Interviewer: The target is UPF0102 protein DCF84_02095, from Bacteroidota: MKHKLGIIGERWAQLYLRQVGIMPIDQNVRYHGSEIDIIGLEKDCLVFIEVKTRRSHRYGWPESAVDSRKQAHMVQVARFYCDDMQWSSPTRFDVIALSLSGHMLSIYHIRDAFYPNLN

The starting nanobody, numbered sequentially along its chain, is: QVKLQQSGGGLVQPGGSLRLSCAASESISRIIREGWYRQAPGNQRELVATIRRSGYISYADSVKGRFTISRDNAKNTVYLQMNNLEPGDTAVYYCNLEGIPPSFDIADYWGQGTQVTVSS

Here is the predicted structure of the unmutated complex.
Amino acid sequence: MKHKLGIIGERWAQLYLRQVGIMPIDQNVRYHGSEIDIIGLEKDCLVFIEVKTRRSHRYGWPESAVDSRKQAHMVQVARFYCDDMQWSSPTRFDVIALSLSGHMLSIYHIRDAFYPNLN
Amino acid sequence: QVKLQQSGGGLVQPGGSLRLSCAASESISRIIREGWYRQAPGNQRELVATIRRSGYISYADSVKGRFTISRDNAKNTVYLQMNNLEPGDTAVYYCNLEGIPPSFDIADYWGQGTQVTVSS
């Protein structure tokens, strides 16, 4: 179950994505117990996005890496989604890290956070 | 070209039910979202319900609990089951399909519209 901070973070992430030219096309996509938070389209590229949200970061450091276990989970869901859509164009995995410190929202977008083979 | 063929509208008394259908002329592998919109005279077109490829469903607040969107992939058809209809539901209903064409610009396809009239 996703708590309120995570829901708010995903809403902000979708607004940000539209602003930078990545059109959100799906969300909370699940397959065999794994989930991708947002799927977007940037030109000919299907972008699978992990959203990380946290409250208060003392130094404002961006949160960046997706551990190898989470990477494998995302790849499993992405492969299913691509197969179902018969997608043969480029794909990519991104991370959007959101940090709420007081009333300030910071967004850090990591393009190509990791490189799996989907086909 | 893909054509969306709508059916199922008509006149109904308050409290009644209707089911709208929207059939695509061919299977479309790159569908990302399907939905229903409505437009009453003098109003802007408004979103009623959507269903994403993943099965994620969203409803307008005014229809939650009364309307149900569903999809039959074998028939390339999306449905809107409308229960407990009210006079405020009177409108022309349009089905919509969003897909990713070869150009990768998300494209909208629209049905011709069907009149739903709820009158006492």

Designer: All structures and outcomes here are computed predictions, with no experimental check.

Interviewer: What happens with R53F and P102N in the binder?

Designer: R53, in CDR2, lies against the target's helical Y81, D84 and M85, forming a salt bridge and a backbone hydrogen bond with D84. P102, in CDR3, has no stable contact. The pair reduces predicted binding, so we keep the starting design. F53 touches only D84, N102 makes no lasting contact, and other contacts rearrange. That suggests a shifted fit, which either mutation could cause.

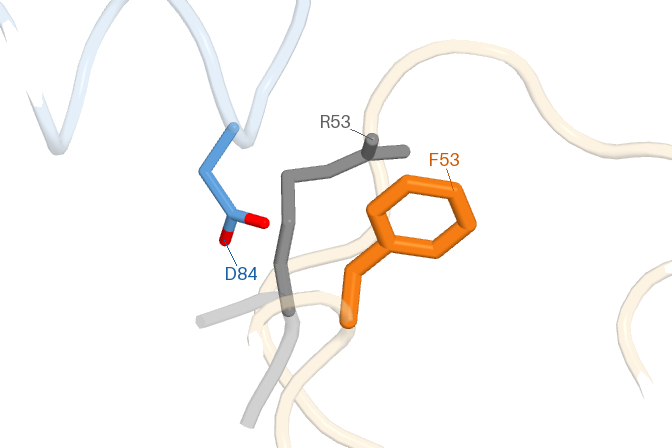
R53F near target D84, with the old binder laid onto the new pose, the old side chain gray, the new one orange and target residues blue. Throughout, dashed lines are the polar contacts of just the one model drawn; the text follows the consensus of the predictions, so the two can differ.

Interviewer: What about R30E with Y56H?

Designer: R30, in CDR1, rests on the target's M85 and W87, and Y56, in CDR2, on its Q27. Predicted binding is sharply reduced. No reliable pose emerges, so the cause is uncertain, though reversing a charge near the target's acidic D84 might be unfavorable.

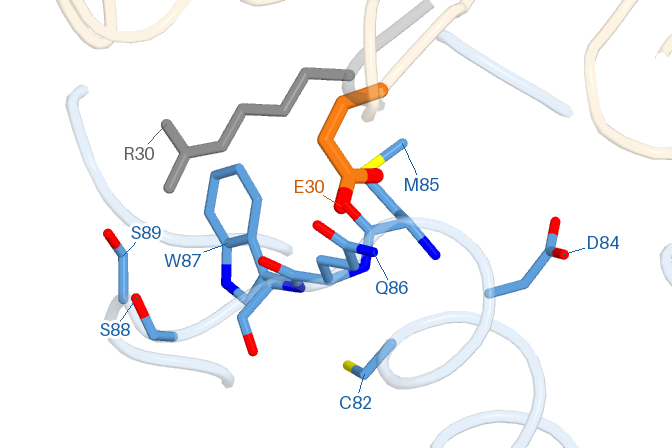
R30E near target D84, M85 and W87, with the variant laid onto the earlier pose.

Interviewer: And I100L with F104I, both in CDR3?

Designer: I100 sits against the target's L41 and W87, while F104 spreads over its K43, D44, W87 and S89. This design has reduced predicted binding. L100 trades L41 for M85, and I104 makes no stable contact. Both remain hydrophobic, so shape and reach probably matter here.

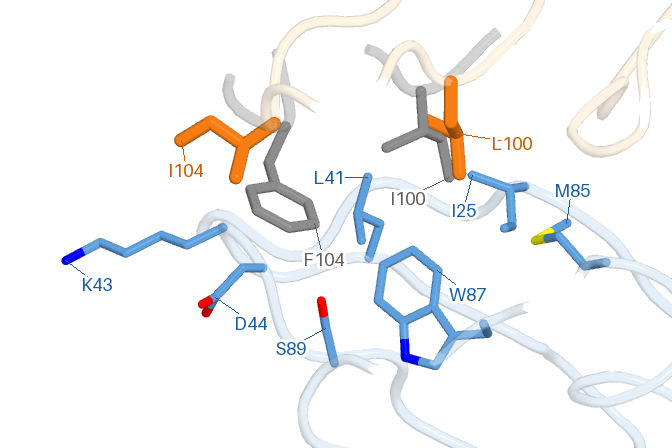
I100L and F104I with target L41, K43, D44, M85, W87 and S89.

Interviewer: How do R52G and I106Y fare?

Designer: R52, in CDR2, touches the target's D26, and I106, in CDR3, covers its M23 and L41. Together the mutations greatly reduce predicted binding. The pose becomes too uncertain to interpret. Glycine could loosen the loop, or tyrosine could crowd that hydrophobic patch.

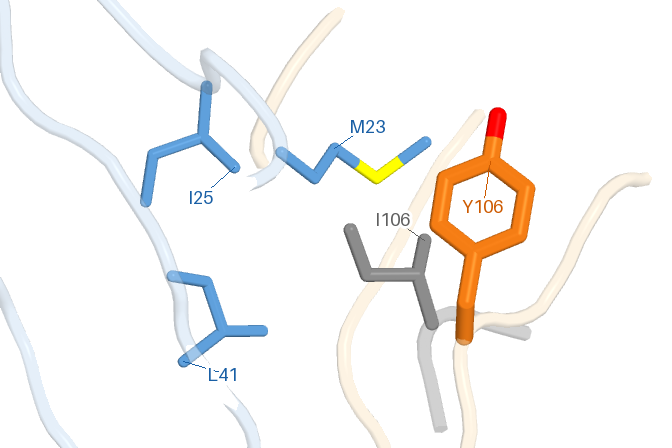
I106Y beside target M23, I25 and L41.

Interviewer: What does S29H do alone?

Designer: S29, in CDR1, touches Q86 in a target loop. Predicted binding is essentially unchanged, and we stay with the starting design. H29 keeps the contact and adds a hydrogen bond to Q86, which may gain little if it merely replaces one to water.

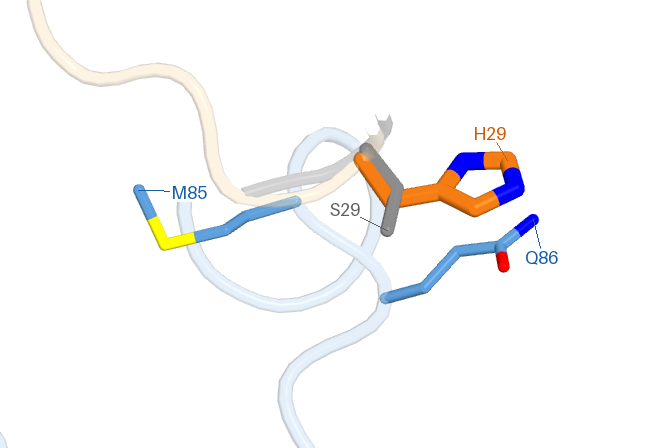
S29H beside target M85 and Q86.

Interviewer: And S29L?

Designer: Replacing the same serine beside Q86 with leucine improves predicted binding, making this the working design. L29 has no consistent target contact, so the contacts don't explain the gain.

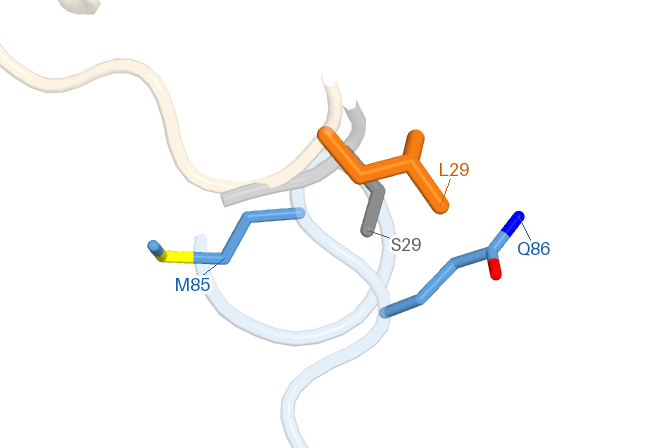
S29L with target M85 and Q86.

Interviewer: What comes of I32V with D108E?

Designer: I32, in CDR1, leans on I25 in a target strand, and D108, in CDR3, has no stable contact. Predicted binding is improved, and both mutations join the working design. V32 still meets I25, so a smaller hydrophobic group seems sufficient. E108 remains without a steady partner, and the source of the gain is unclear.

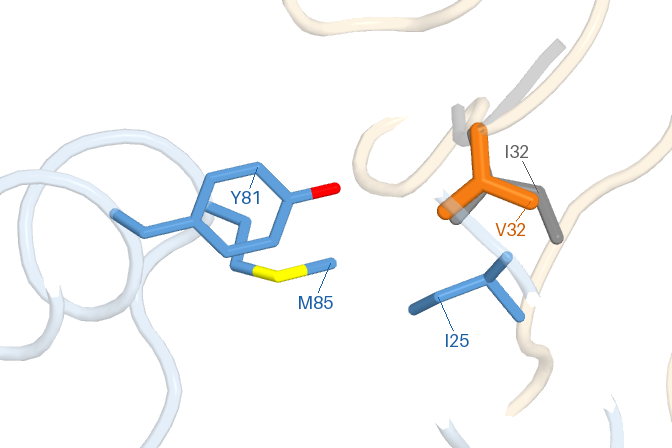
I32V with target I25, Y81 and M85.

Interviewer: Suppose CDR3 takes F104S and I106L.

Designer: F104 covers the target's K43, D44, W87 and S89, and I106 its M23 and L41. Predicted binding is reduced relative to the working design. S104 loses the ring's contacts, while L106 keeps M23 but swaps L41 for I25. Losing the broad aromatic surface is a plausible cause, although the leucine may contribute.

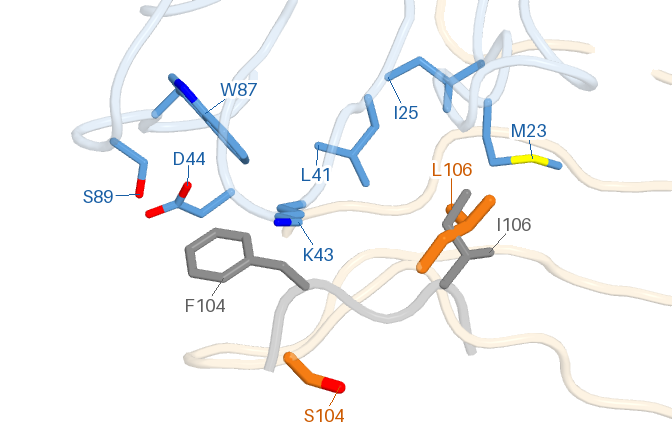
F104S and I106L with target M23, I25, L41, K43, D44, W87 and S89.

Interviewer: How about R30P and S54E?

Designer: Besides resting on the target's M85 and W87, R30 now hydrogen bonds to the backbone of M85 and Q86. S54, in CDR2, touches target V29 and makes two hydrogen bonds to D26, one involving backbone. The result is a large reduction in predicted binding, with no dependable pose. Proline may distort CDR1, and glutamate would put a negative charge beside D26.

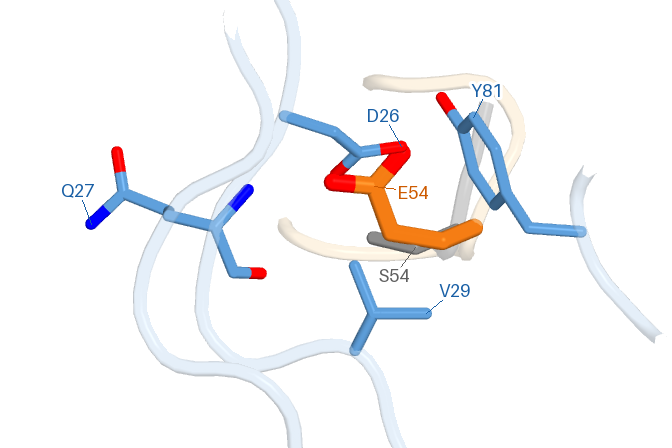
S54E near target D26, Q27 and V29, with the variant laid onto the earlier pose.

Interviewer: What is the effect of Y56T?

Designer: In the working design, Y56 hydrogen bonds to the target's Q27 and lies against Q27 and N28. Threonine reduces predicted binding. It only grazes D26, Q27 and N28, and binder R52 loses its contact with I25. The tyrosine's length and flat ring likely help it span this polar stretch.

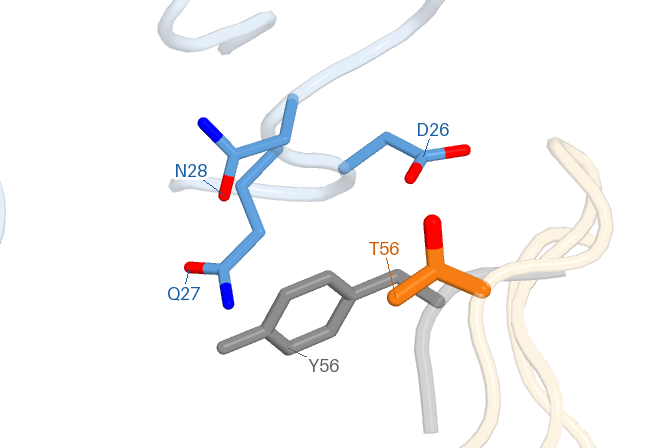
Y56T with target D26, Q27 and N28.

Interviewer: And R53Y together with F104L?

Designer: R53 holds its salt bridge to D84 on the target helix, and F104 covers the loop patch around W87. Predicted binding is heavily reduced, and no trustworthy pose remains. Every replacement of F104 so far accompanies a loss, which casts suspicion on the leucine, but the pair can't be separated.

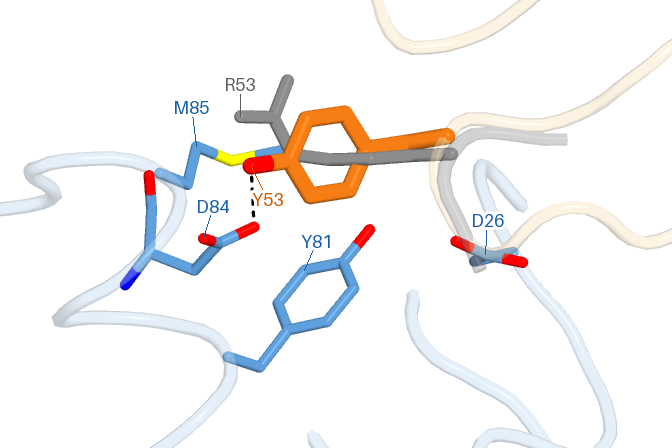
R53Y with target D26, Y81, D84 and M85.

Interviewer: What if R30I is combined with R52I?

Designer: R30 contacts the target's M85, Q86 and W87. R52 touches I25 and D26 and hydrogen bonds to the I25 backbone, while sitting near the target's similarly charged R18. Here predicted binding is reduced by a wide margin. I30 still touches M85 and W87, and I52 touches D26, but both positions lose their hydrogen bonds, as does binder Y56. These sites probably need polar groups as well as bulk.

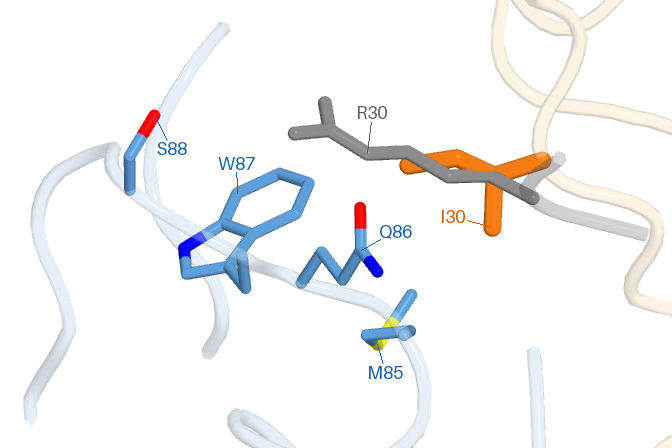
R30I with target M85, Q86, W87 and S88.

Interviewer: How does R52S with R53F turn out?

Designer: These remove the arginine near the target's R18 and D26 and the one paired with its D84. Predicted binding is improved, and this becomes the working design. S52 hydrogen bonds to D26, F53 lies against Y81, D84 and M85, and binder R33 gains a hydrogen bond to the P24 backbone. Relief of repulsion from R18 may help. F53 covers more of the helix than it does alongside P102N, so its fit seems to depend on context, and the salt bridge appears dispensable.

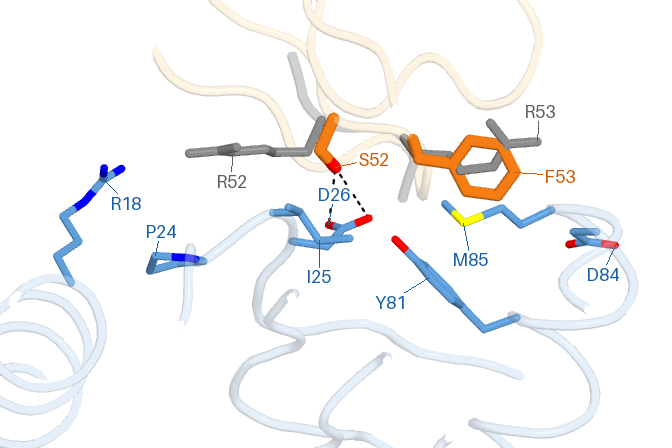
R52S and R53F with target R18, P24, D26, Y81, D84 and M85.

Interviewer: What about E34R, S52T and G99Y together?

Designer: S52 hydrogen bonds to the target's D26, while E34 in CDR1 and G99 in CDR3 have no stable contacts. The trio improves predicted binding and enters the working design. T52 keeps the hydrogen bond and adds packing against D26, plausibly through its methyl group. R34 and Y99 make no steady contacts, though indirect effects could matter.

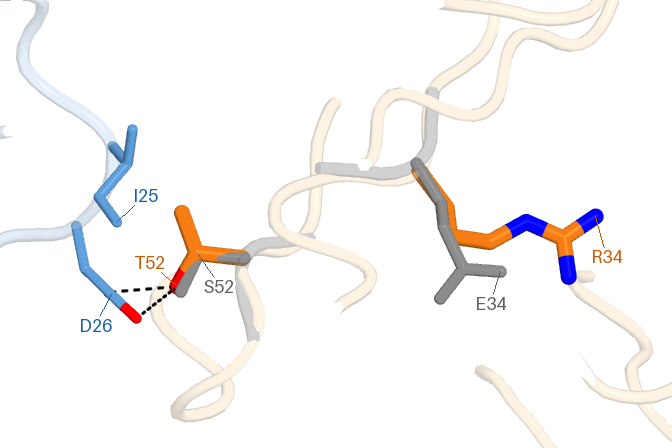
S52T and E34R with target I25 and D26.

Interviewer: And R30Y with I31V, in CDR1?

Designer: R30 rests on the target's M85 and W87 and bonds to the Q86 backbone, while I31 just brushes M85. Predicted binding stays about level, so neither is kept. Both replacements reproduce the old contacts, suggesting that position 30 needs no positive charge.

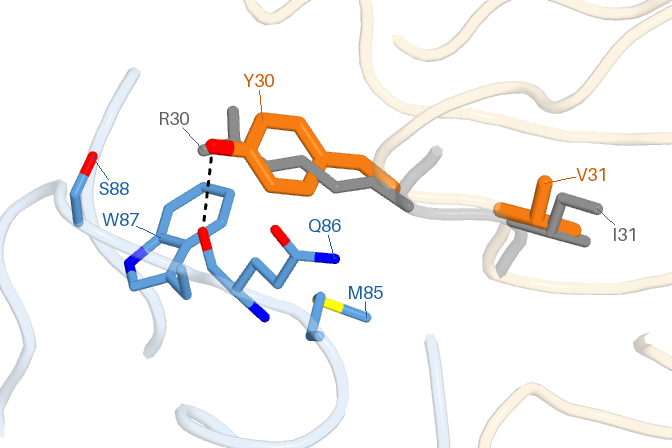
R30Y and I31V with target M85, Q86 and W87.

Interviewer: What do R30H and F53W do?

Designer: R30 has those same contacts, and F53 covers the target's Y81, D84 and M85. They leave predicted binding roughly unchanged, and the working design stands. H30 preserves the arginine's contacts, W53 adds a hydrogen bond to D84, and binder L29 settles against Q86. The helix apparently accommodates a larger ring.

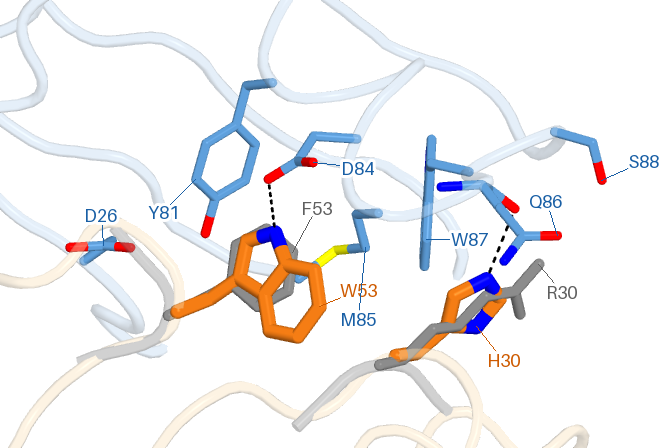
R30H and F53W with target Y81, D84, M85, Q86 and W87.

Interviewer: How about F53P with I100V?

Designer: F53 lies on the target helix, and I100 on L41 and W87. Predicted binding is much reduced. V100 retains both partners, but P53 only skims D26 and Y81, and binder R30 loses its bond to Q86. That points toward the proline, which removes the ring's surface and constrains the backbone, though valine isn't tested alone.

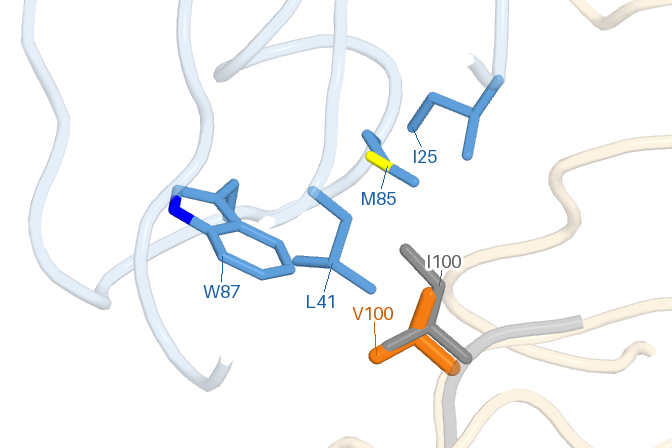
I100V with target I25, L41, M85 and W87.

Interviewer: And L29F with F53Y?

Designer: L29 now brushes the target's Q86, and F53 covers Y81, D84 and M85. Predicted binding is about the same, so neither is adopted. F29 sits against Q86. Y53 keeps the packing and adds hydrogen bonds to D84 and the backbone of D84 and M85, while binder R30 gains one to the M85 backbone. The extra contacts bring no clear benefit.

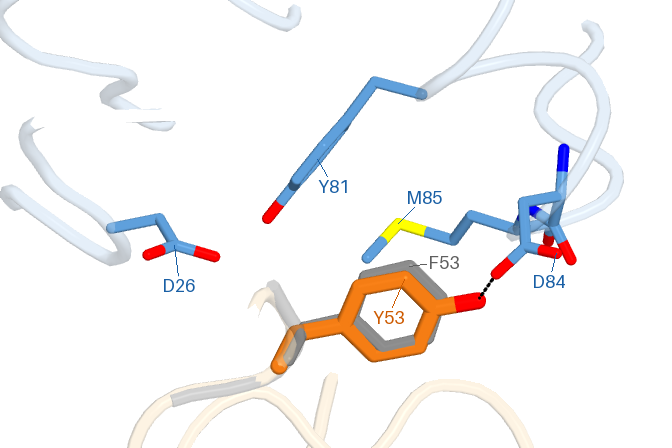
F53Y with target D26, Y81, D84 and M85.

Interviewer: What does F53Y do by itself?

Designer: It adds just a hydroxyl to the ring resting on that helix, and predicted binding is again effectively unchanged. Y53 makes the same hydrogen bonds, perhaps offset by the cost of shedding water. We keep F53.

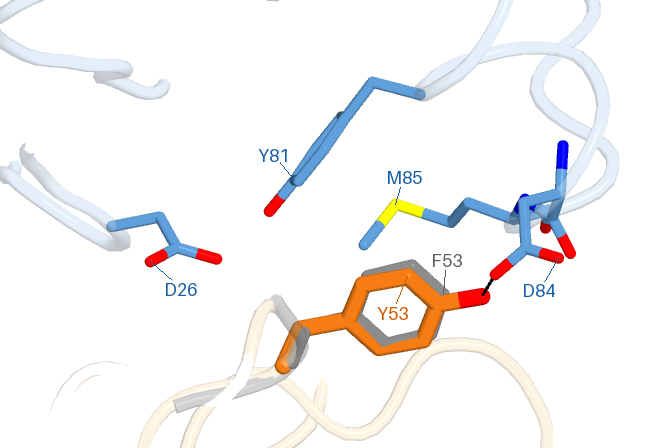
F53Y alone beside target Y81, D84 and M85.

Interviewer: Which design is best overall?

Designer: The working design, carrying S29L, I32V, E34R, R52T, R53F, G99Y and D108E. Its predicted binding is greatly improved over the start, and its interface is modelled with confidence.

Its sequence is: QVKLQQSGGGLVQPGGSLRLSCAASESILRIVRRGWYRQAPGNQRELVATITFSGYISYADSVKGRFTISRDNAKNTVYLQMNNLEPGDTAVYYCNLEYIPPSFDIAEYWGQGTQVTVSS

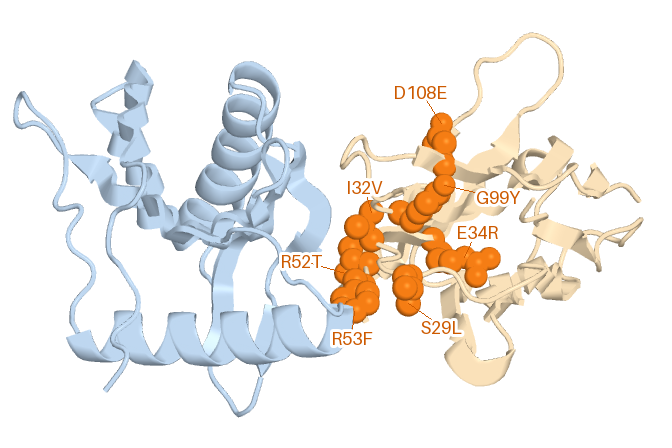
The whole final complex, with the target pale blue, the binder pale orange and side chains that differ from the start as orange spheres.

Interviewer: So what does this target want from a binder?

Designer: In CDR2, the predictions favor small hydroxyl side chains at 52 and 54 for the target's D26, an aromatic ring at 53 against its Y81, D84 and M85, and tyrosine at 56 along its Q27 and N28. In CDR1, they favor a small hydrophobic residue at 32 against target I25, and arginine, tyrosine or histidine at 30 to cover M85 and W87 and bond to the Q86 backbone. Leucine at 29 helps for unclear reasons. In CDR3, they favor keeping I100, F104 and I106 over the target's M23, L41 and the loops around K43 and W87.

They argue against shortening Y56 and, less firmly because the mutations come in pairs, against losing the ring at 104, proline at 30 or 53, glutamate at 30 or 54, and glycine or isoleucine at 52. Extra hydrogen bonds at 29 or 53 offer no clear predicted gain.